The site on this RelE/RelB-system antitoxin from Thermoactinomycetaceae posed a mixed chemical problem. A binder had to cover hydrophobic and aromatic side chains on a short strand and neighboring helices while satisfying the acidic and other polar groups among them.

Target sequence: MLMQPALSTDVRKNWSEFFDMVVRGKPQAVQRNRDLAMFIALPHMREILKRYRFTLEIIQEDDGSFTGELQEVDLMWNTDSIDQLKKILAQDLMEYARNYMEEFNLHFHSPNRRDHFPYVLHVLIHDNLVDIVKLIDGDLERT

Starting nanobody (VHH): QVQLQESGGGLVQPGGSLRLSCAASGTTLSDKSMGWYRQAPGKERELVASIYPRMGPAYAESVEGRFTISRDNVKNTLYLQMNSLKPEDTAMYYCRDLSSDSWGQGTQVTVSS

Predicted structure:
Amino acid sequence: MLMQPALSTDVRKNWSEFFDMVVRGKPQAVQRNRDLAMFIALPHMREILKRYRFTLEIIQEDDGSFTGELQEVDLMWNTDSIDQLKKILAQDLMEYARNYMEEFNLHFHSPNRRDHFPYVLHVLIHDNLVDIVKLIDGDLERT
Amino acid sequence: QVQLQESGGGLVQPGGSLRLSCAASGTTLSDKSMGWYRQAPGKERELVASIYPRMGPAYAESVEGRFTISRDNVKNTLYLQMNSLKPEDTAMYYCRDLSSDSWGQGTQVTVSS
Repeated sequence: MLMQPALSTDVRKNWSEFFDMVVRGKPQAVQRNRDLAMFIALPHMREILKRYRFTLEIIQEDDGSFTGELQEVDLMWNTDSIDQLKKILAQDLMEYARNYMEEFNLHFHSPNRRDHFPYVLHVLIHDNLVDIVKLIDGDLERT
Repeated sequence: QVQLQESGGGLVQPGGSLRLSCAASGTTLSDKSMGWYRQAPGKERELVASIYPRMGPAYAESVEGRFTISRDNVKNTLYLQMNSLKPEDTAMYYCRDLSSDSWGQGTQVTVSS
């Protein structure tokens, strides 16, 4: 590894200093035996994740209802009322993201679910529904 | 009060099939994230299949292509179709409402020759 890791025993002895170095300095690697992990401050993680956004596509069905899809996670909703579409999809997305992390091994190793991980993580580092709605790019005003 | 009741377990030969059912009362399954778990003797419970309200299902690698989770909204019942069963699939199978952490009582599946 080109990055020089800190030894886990040294991190334990100097936890406060290590944490401050991560938060106020730069990402750090930690090694315990053969295992490597990274500590990354939340602002730096936001830079990594900022491109993982959701694209809302809307189709009007033959019966006059609307189908919306978040293409990146294959999440779909059909409704007669378009006004709340982003909010409902964001609520479903938050629930999915929580369940993904609670059952990480199933989702991360499942076909067609591994690629959802950066989107799931991006959702989970936010605080509320309003923030998640802002991650959804769509043409509600143009349709 | 949510109640989940599994059924459809039994003894089956390797290569056989079973269909598990999970009847729900006190909740409507159509808008719930639901899962099937299994627990073999001496092992931890593991999620083998999940289904979400507005997206396709997810499966553990060990059962992908052999198991199919589905639900019947009219009967308010969750299903697990289990094909090409192996001795390793022997376990107690539970359904779970992932949203409320409600569990069924379990149904035993035994795969042996």

All structures and binding effects here were model predictions, and experiments might show otherwise. Residues are numbered sequentially along each chain, without antibody conventions.

In the starting model, the binder's CDR2 reached from the target strand at L75 to W77, across helical Y96, to loop residue R113. Binder framework residues Y37 and L47 met target E103, while CDR3 touched target E95 and N99. Each variant was made from the working design, meaning the best so far, and compared with it.

## Variant 1: Y52N

The binder was altered by Y52N, and its predicted grip on the target loosened. The CDR2 tyrosine had rested against target Y96 and N99 and hydrogen-bonded to H107. The variant could not be placed reliably, but asparagine was probably too short to span those partners.

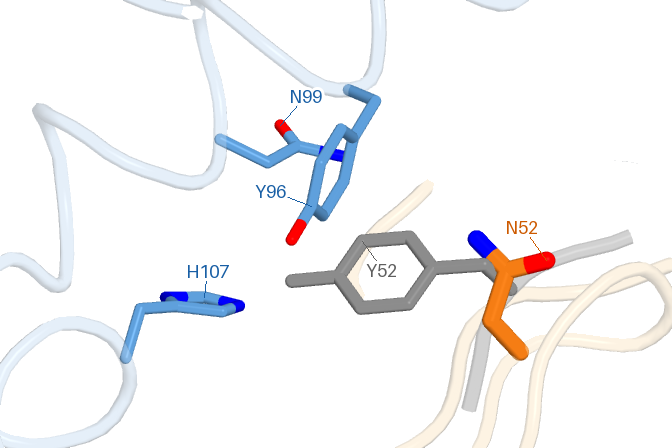
Y52N, with the old side chain in gray, the new one in orange, and target Y96, N99 and H107 in blue. Throughout, dashed lines are the polar contacts of just the one model drawn; the text follows the consensus of the predictions, so the two can differ.

## Variant 2: M55V

Once M55V was introduced, the modelled interaction weakened. This CDR2 methionine had lain against target L75, Y96 and R113. No dependable arrangement emerged with valine, which is also hydrophobic but may have lacked the reach and flexibility to fit among them.

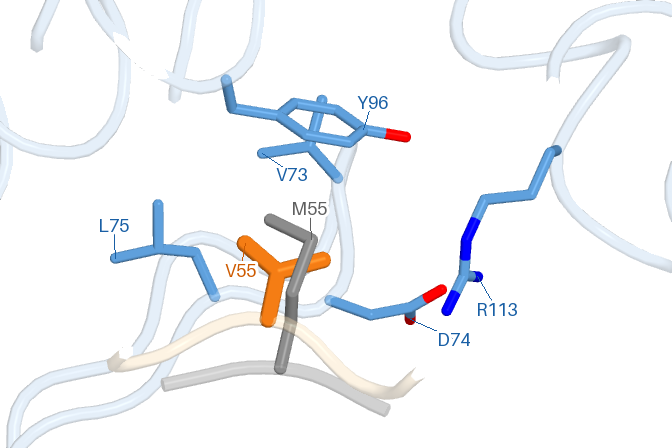
M55V beside target L75, Y96 and R113.

## Variant 3: R54Q

For R54Q, the computed verdict was detrimental. The CDR2 arginine had contacted target M76, W77 and D92, forming a salt bridge with D92 and a backbone-to-backbone hydrogen bond with M76. Glutamine removed both charge and bulk. Either loss could have mattered, and the variant's binding geometry remained uncertain.

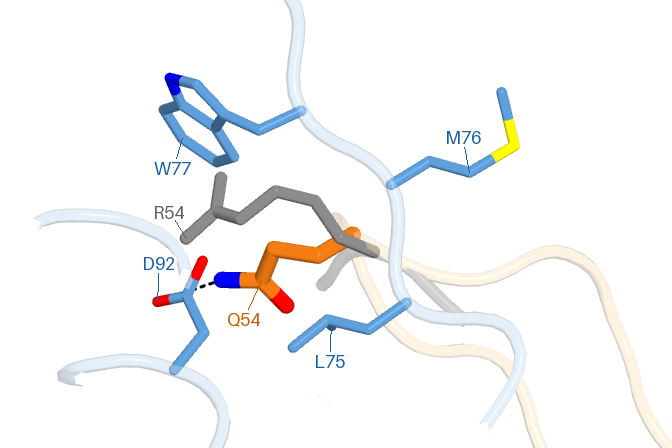
R54Q beside target L75, M76, W77 and D92.

## Variant 4: R54L

The model suggested that R54L left affinity lower than before. Leucine offered a nonpolar surface for target M76 and W77, but less reach than arginine and no polar tip for the acidic helix. Although its contacts were unresolved, the result implied that hydrophobicity alone was insufficient here.

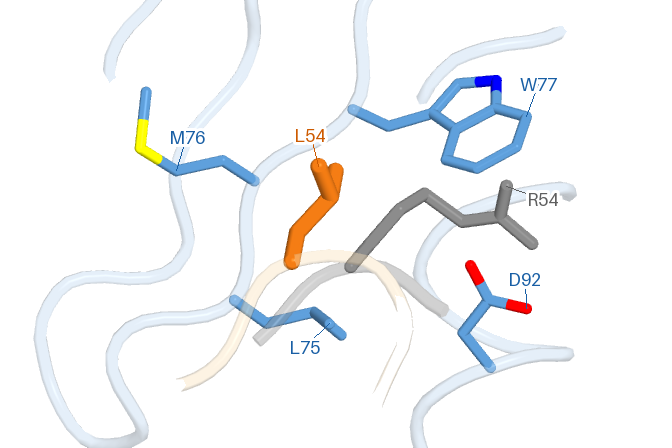
R54L with target L75, M76, W77 and D92.

## Variant 5: A58F and Y59A

CDR2 was altered by A58F and Y59A together, and the predicted hold slackened. Binder A58 had sat against target R113, while the Y59 backbone hydrogen-bonded to target S110. The new complex was too uncertain to interpret. Phenylalanine may have crowded the target loop, or losing tyrosine may have unsettled CDR2, but neither mutation was tested alone.

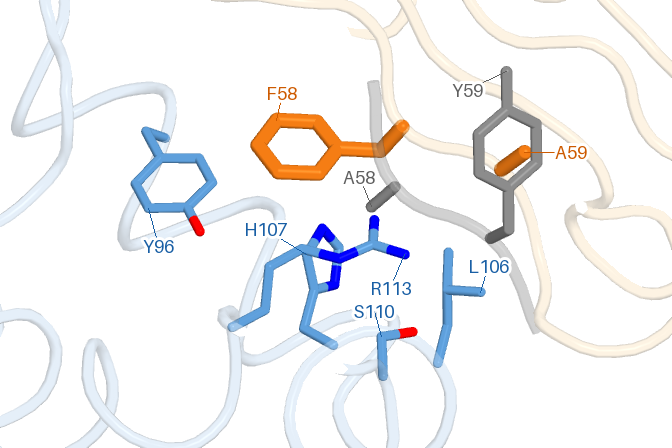
A58F and Y59A near target L106, H107, S110 and R113.

## Variant 6: A58Y and R96Y

With A58Y in CDR2 and R96Y in CDR3, the computed interaction weakened. Binder A58 had contacted target R113, and binder R96 had only grazed target E103. Neither tyrosine could be positioned with confidence. Crowding at position 58 was again plausible, as was the cost of removing a positive charge near the target's glutamates.

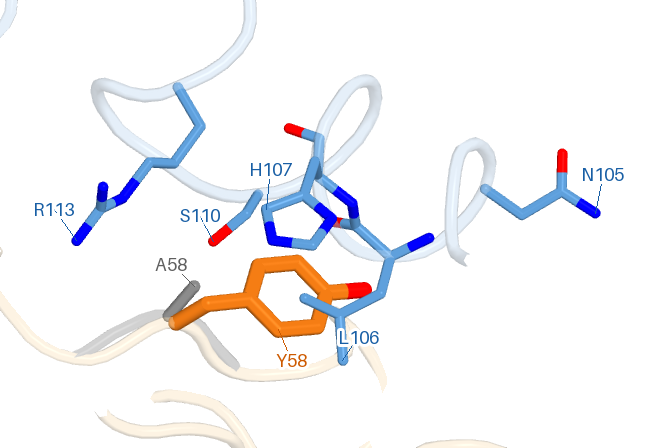
A58Y, laid onto the earlier design's pose, near target L106, H107, S110 and R113.

## Variant 7: Y52I

Y52I was predicted to be detrimental. Isoleucine kept some hydrophobic bulk, but had neither the flat ring for lying against target Y96 and N99 nor a hydroxyl for H107. Those losses were a likely cause, though no trustworthy structure emerged to show it.

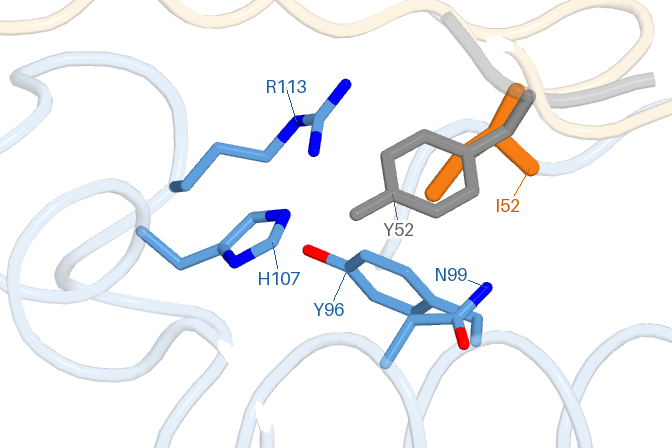
Y52I beside target Y96, N99, H107 and R113.

## Variant 8: M55S

According to the model, M55S lowered affinity. The binder's placement was unresolved, but a small, polar serine would be expected to leave unfilled much of the space methionine had occupied between target L75, Y96 and R113.

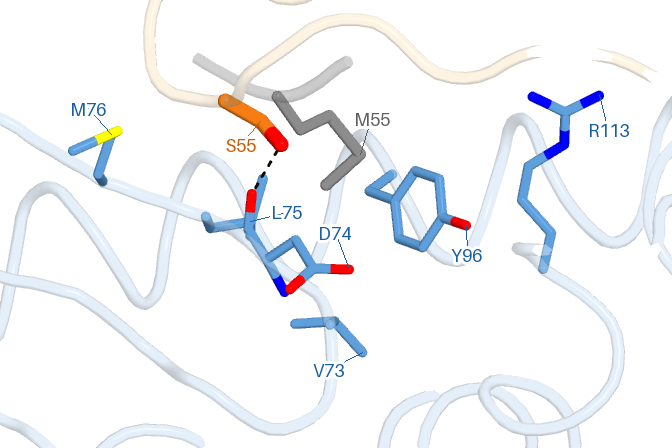
M55S near target L75, M76, Y96 and R113.

## Variant 9: M55P

Altering the binder by M55P loosened its predicted grip. No reliable contacts could be assigned in place of methionine's with target L75, Y96 and R113. Proline may have distorted CDR2, but short reach was the simpler explanation, since valine and serine shared it.

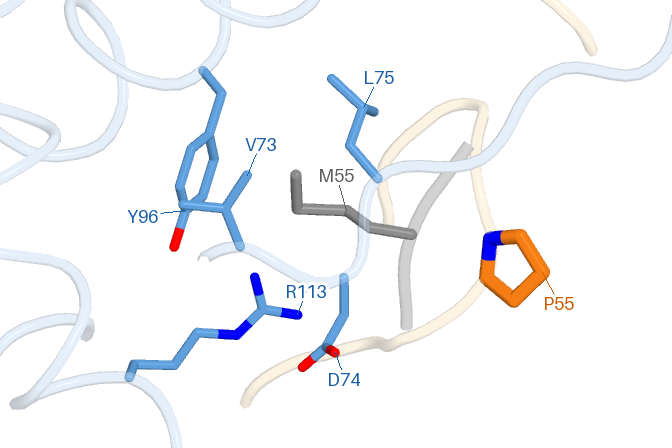
M55P, laid onto the earlier design's pose, near target L75, Y96 and R113.

## Variant 10: L98R

Once L98R was introduced, the modelled interaction stayed about as strong as before. The CDR3 leucine had leaned on target N99. Arginine kept that contact, hydrogen-bonded to the N99 backbone and formed a salt bridge with target E102. Elsewhere, binder S33 gained a hydrogen bond to target N99, and binder R96 a salt bridge with target E102.

The cost of stripping water from these polar groups may have offset their new bonds. The starting sequence remained the working design.

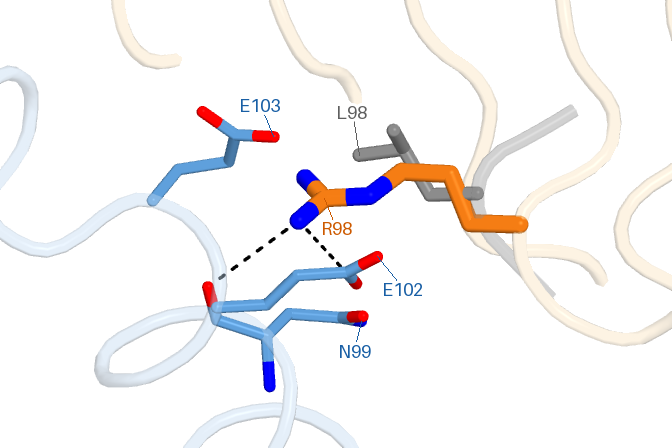
L98R beside target N99, E102 and E103.

## Variant 11: Y52T

The computed verdict on Y52T was detrimental. Threonine retained a hydroxyl, but probably held it too close to the backbone to reach target H107, and it had no ring to cover target Y96 and N99. The modelled complex was too uncertain to confirm this.

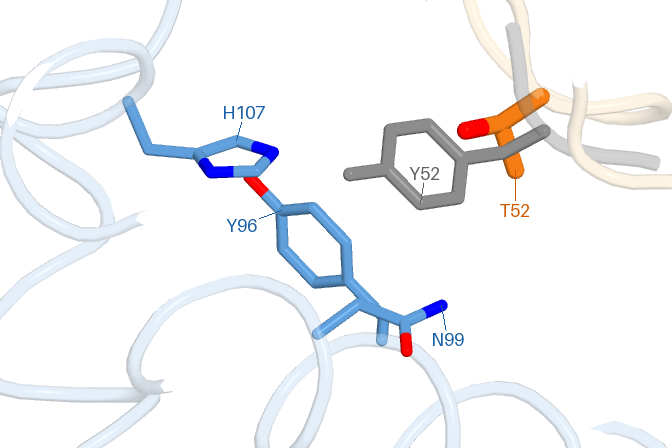
Y52T beside target Y96, N99 and H107.

## Variant 12: L98M

The model suggested that L98M left affinity higher than before, and the mutation was carried forward. Like leucine, methionine rested on target N99. Binder S33 again gained its hydrogen bond to target N99, and binder R96 its salt bridge with target E102.

Because those bonds had also appeared with L98R, they did not by themselves explain the gain. Methionine perhaps fitted the helix more readily than branched leucine, without arginine's cost in lost hydration.

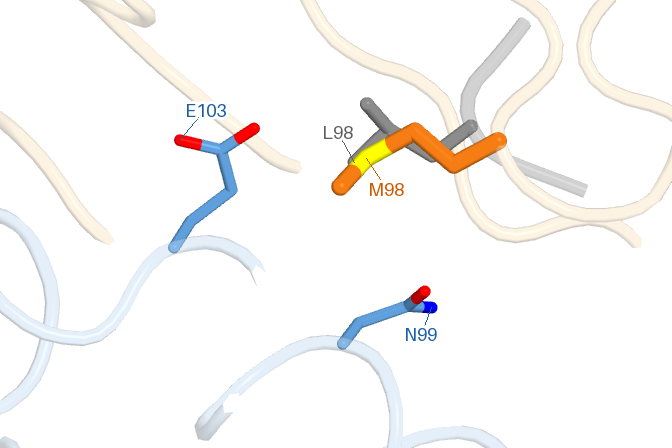
L98M beside target N99 and E103.

## Variant 13: S50T and S99T

The binder was altered by S50T and S99T together, and its predicted grip tightened greatly. Both mutations joined the working design. In CDR3, T99 kept serine's hydrogen bond to target E95 and also pressed against that residue. In CDR2, T50 only brushed target L106 and H107, as serine had. Binder S33 lost its hydrogen bond to target N99.

Each threonine added a methyl group while keeping a hydroxyl, which may have improved packing or steadied the binder. This comparison could not divide the credit between them.

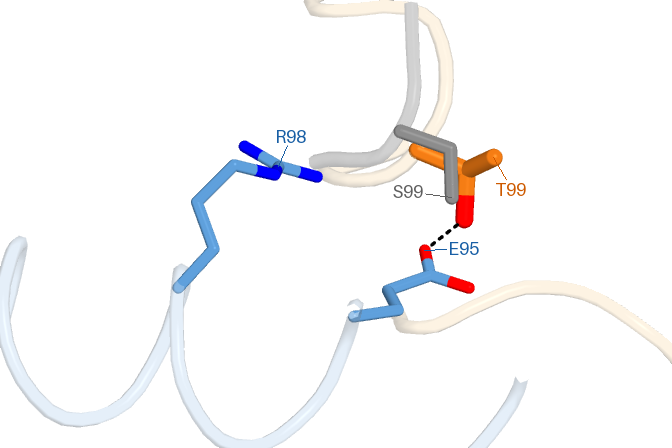
S99T beside target E95 and R98.

## Variant 14: R54Y

Once R54Y was introduced, the modelled interaction strengthened, and this variant became the working design. Tyrosine gave up arginine's salt bridge with target D92 and its packing against M76, but kept the backbone hydrogen bond to M76 and contact with L75, W77 and D92. It also reached target E95 and Y96, lying against both and hydrogen-bonding to E95 and the Y96 backbone. Binder P53 came to rest on target W77, while binder T99 no longer pressed against E95.

A positive charge was evidently dispensable here. Tyrosine and arginine both combine long reach, a broad flat group and a polar tip, which may explain why they bridged strand and helix better than glutamine or leucine.

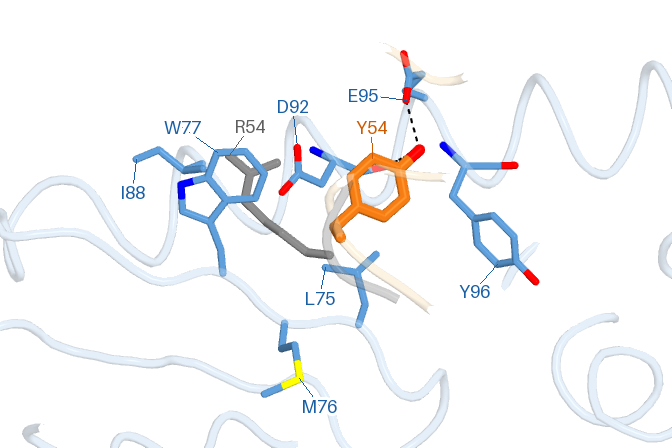
R54Y among target L75, M76, W77, D92, E95 and Y96.

## Variant 15: Y52W

Y52W was computed to be detrimental. Tryptophan stayed against target Y96 and reached E95, but lost tyrosine's contact with N99 and its hydrogen bond to H107. Neighboring contacts shifted too. Binder Y54 traded packing on target L75 for M76, binder M55 met target R113, and the binder's P57 backbone bonded to target N112. Binder S33 lost a hydrogen bond it had by then formed with target E95, and binder P53 left target W77.

An aromatic ring alone therefore seemed insufficient. Like the smaller replacements, tryptophan could not put a hydroxyl where tyrosine did.

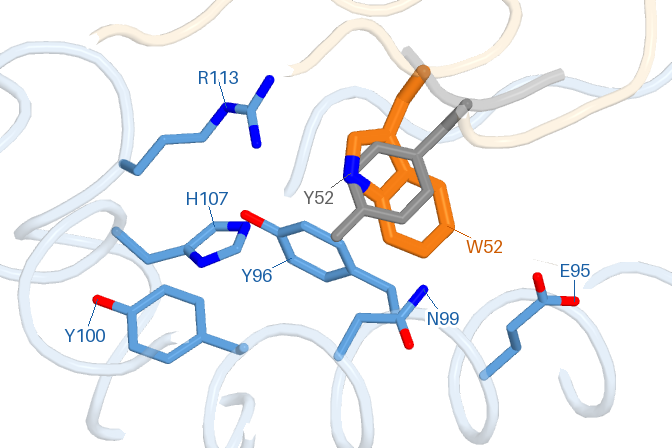
Y52W near target E95, Y96, N99 and H107.

## Variant 16: T50S

The model indicated that the reversion T50S lowered affinity. Both side chains made only glancing contact with target L106 and H107. With serine, however, binder Y52 no longer lay against target Y96 and N99, and binder Y54 lost its hydrogen bond to target E95.

The threonine methyl may thus have acted indirectly, holding the CDR2 tyrosines in position. This variant isolated a benefit of T50 in the working design, although the separate effect of S99T remained unknown.

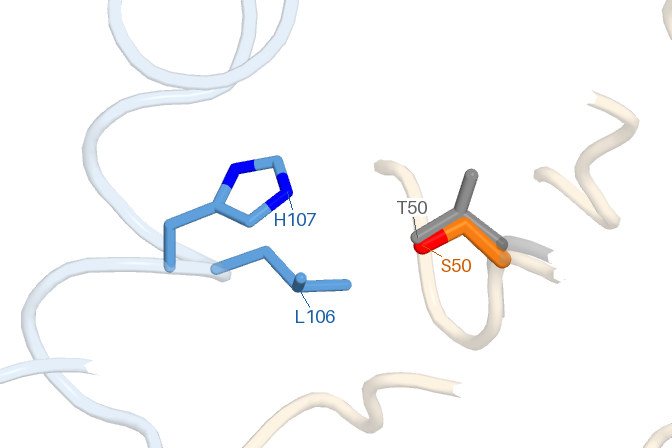
T50S beside target L106 and H107.

## Variant 17: S33Y

CDR1 was altered by S33Y, and the predicted hold loosened. Serine had hydrogen-bonded to target E95. Tyrosine instead bonded to the side chain and backbone of target D92 and lay against D92, E95 and Y96. Binder D31 also gained contact with target W77, and binder T50 with target L106 and R113.

In exchange, binder Y52 lost contact with target N99, and binder Y54 lost both its packing on target L75 and its backbone hydrogen bond with M76. The added ring probably displaced CDR2 from interactions worth more than the new ones. The working design kept S33.

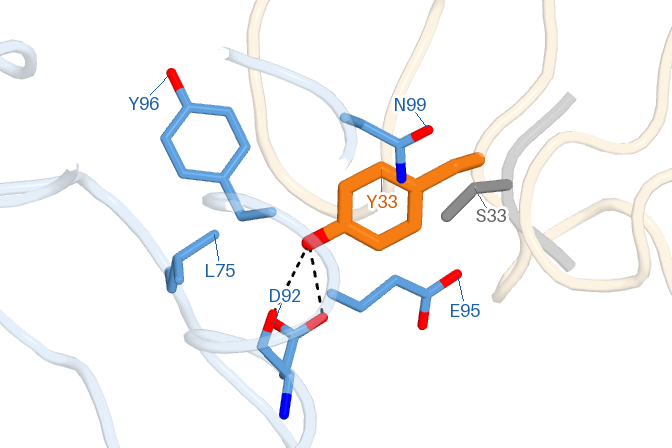
S33Y near target D92, E95, Y96 and N99.

## The final design and what the predictions favored

The best design was variant 14, which carried S50T, R54Y, L98M and S99T. It was predicted to bind far better than the starting nanobody, and its interface was modelled with confidence.

Final sequence: QVQLQESGGGLVQPGGSLRLSCAASGTTLSDKSMGWYRQAPGKERELVATIYPYMGPAYAESVEGRFTISRDNVKNTLYLQMNSLKPEDTAMYYCRDMTSDSWGQGTQVTVSS

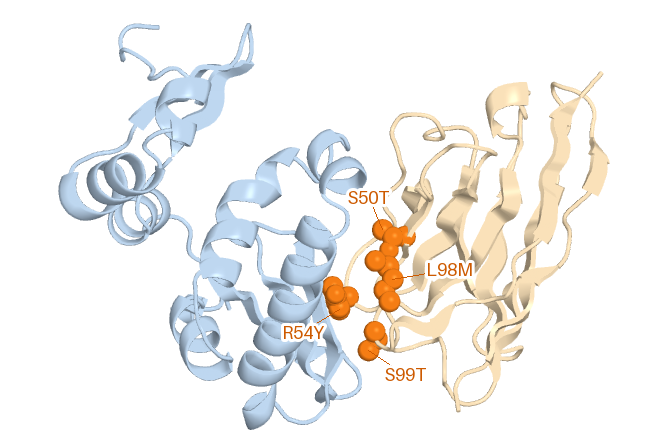
The final complex, with the target in pale blue, the binder in pale orange, and the side chains that differ from the start as orange spheres.

The predictions favored an interface carried by CDR2. Binder position 52 preferred tyrosine, with its ring on target Y96 and N99 and a hydrogen bond to H107. Position 54 did best with a long, flat, polar-tipped side chain, tyrosine above arginine, and its backbone bonded to target M76. Position 55 preferred a long, flexible methionine against target L75 and Y96. Threonine at 50 appeared to support this arrangement, while the binder backbone at G56 and P57, together with the small A58, held target R113.

Around that core, the favored design placed methionine at 98 on target N99 and small hydroxyl-bearing residues at 33 and 99 beside target E95. Binder R96 paired with target E102 and E103, and framework Y37 and L47 covered E103, with L47 also meeting target L106.

The predictions argued against shorter side chains at binder positions 52, 54 and 55, tryptophan at 52, and tyrosine at 33. Aromatics at 58 also fared poorly, though they were only tried alongside other mutations. Extra salt bridges did not guarantee a predicted gain, and new contacts were disfavored when they came at the expense of those made by binder Y52 and Y54.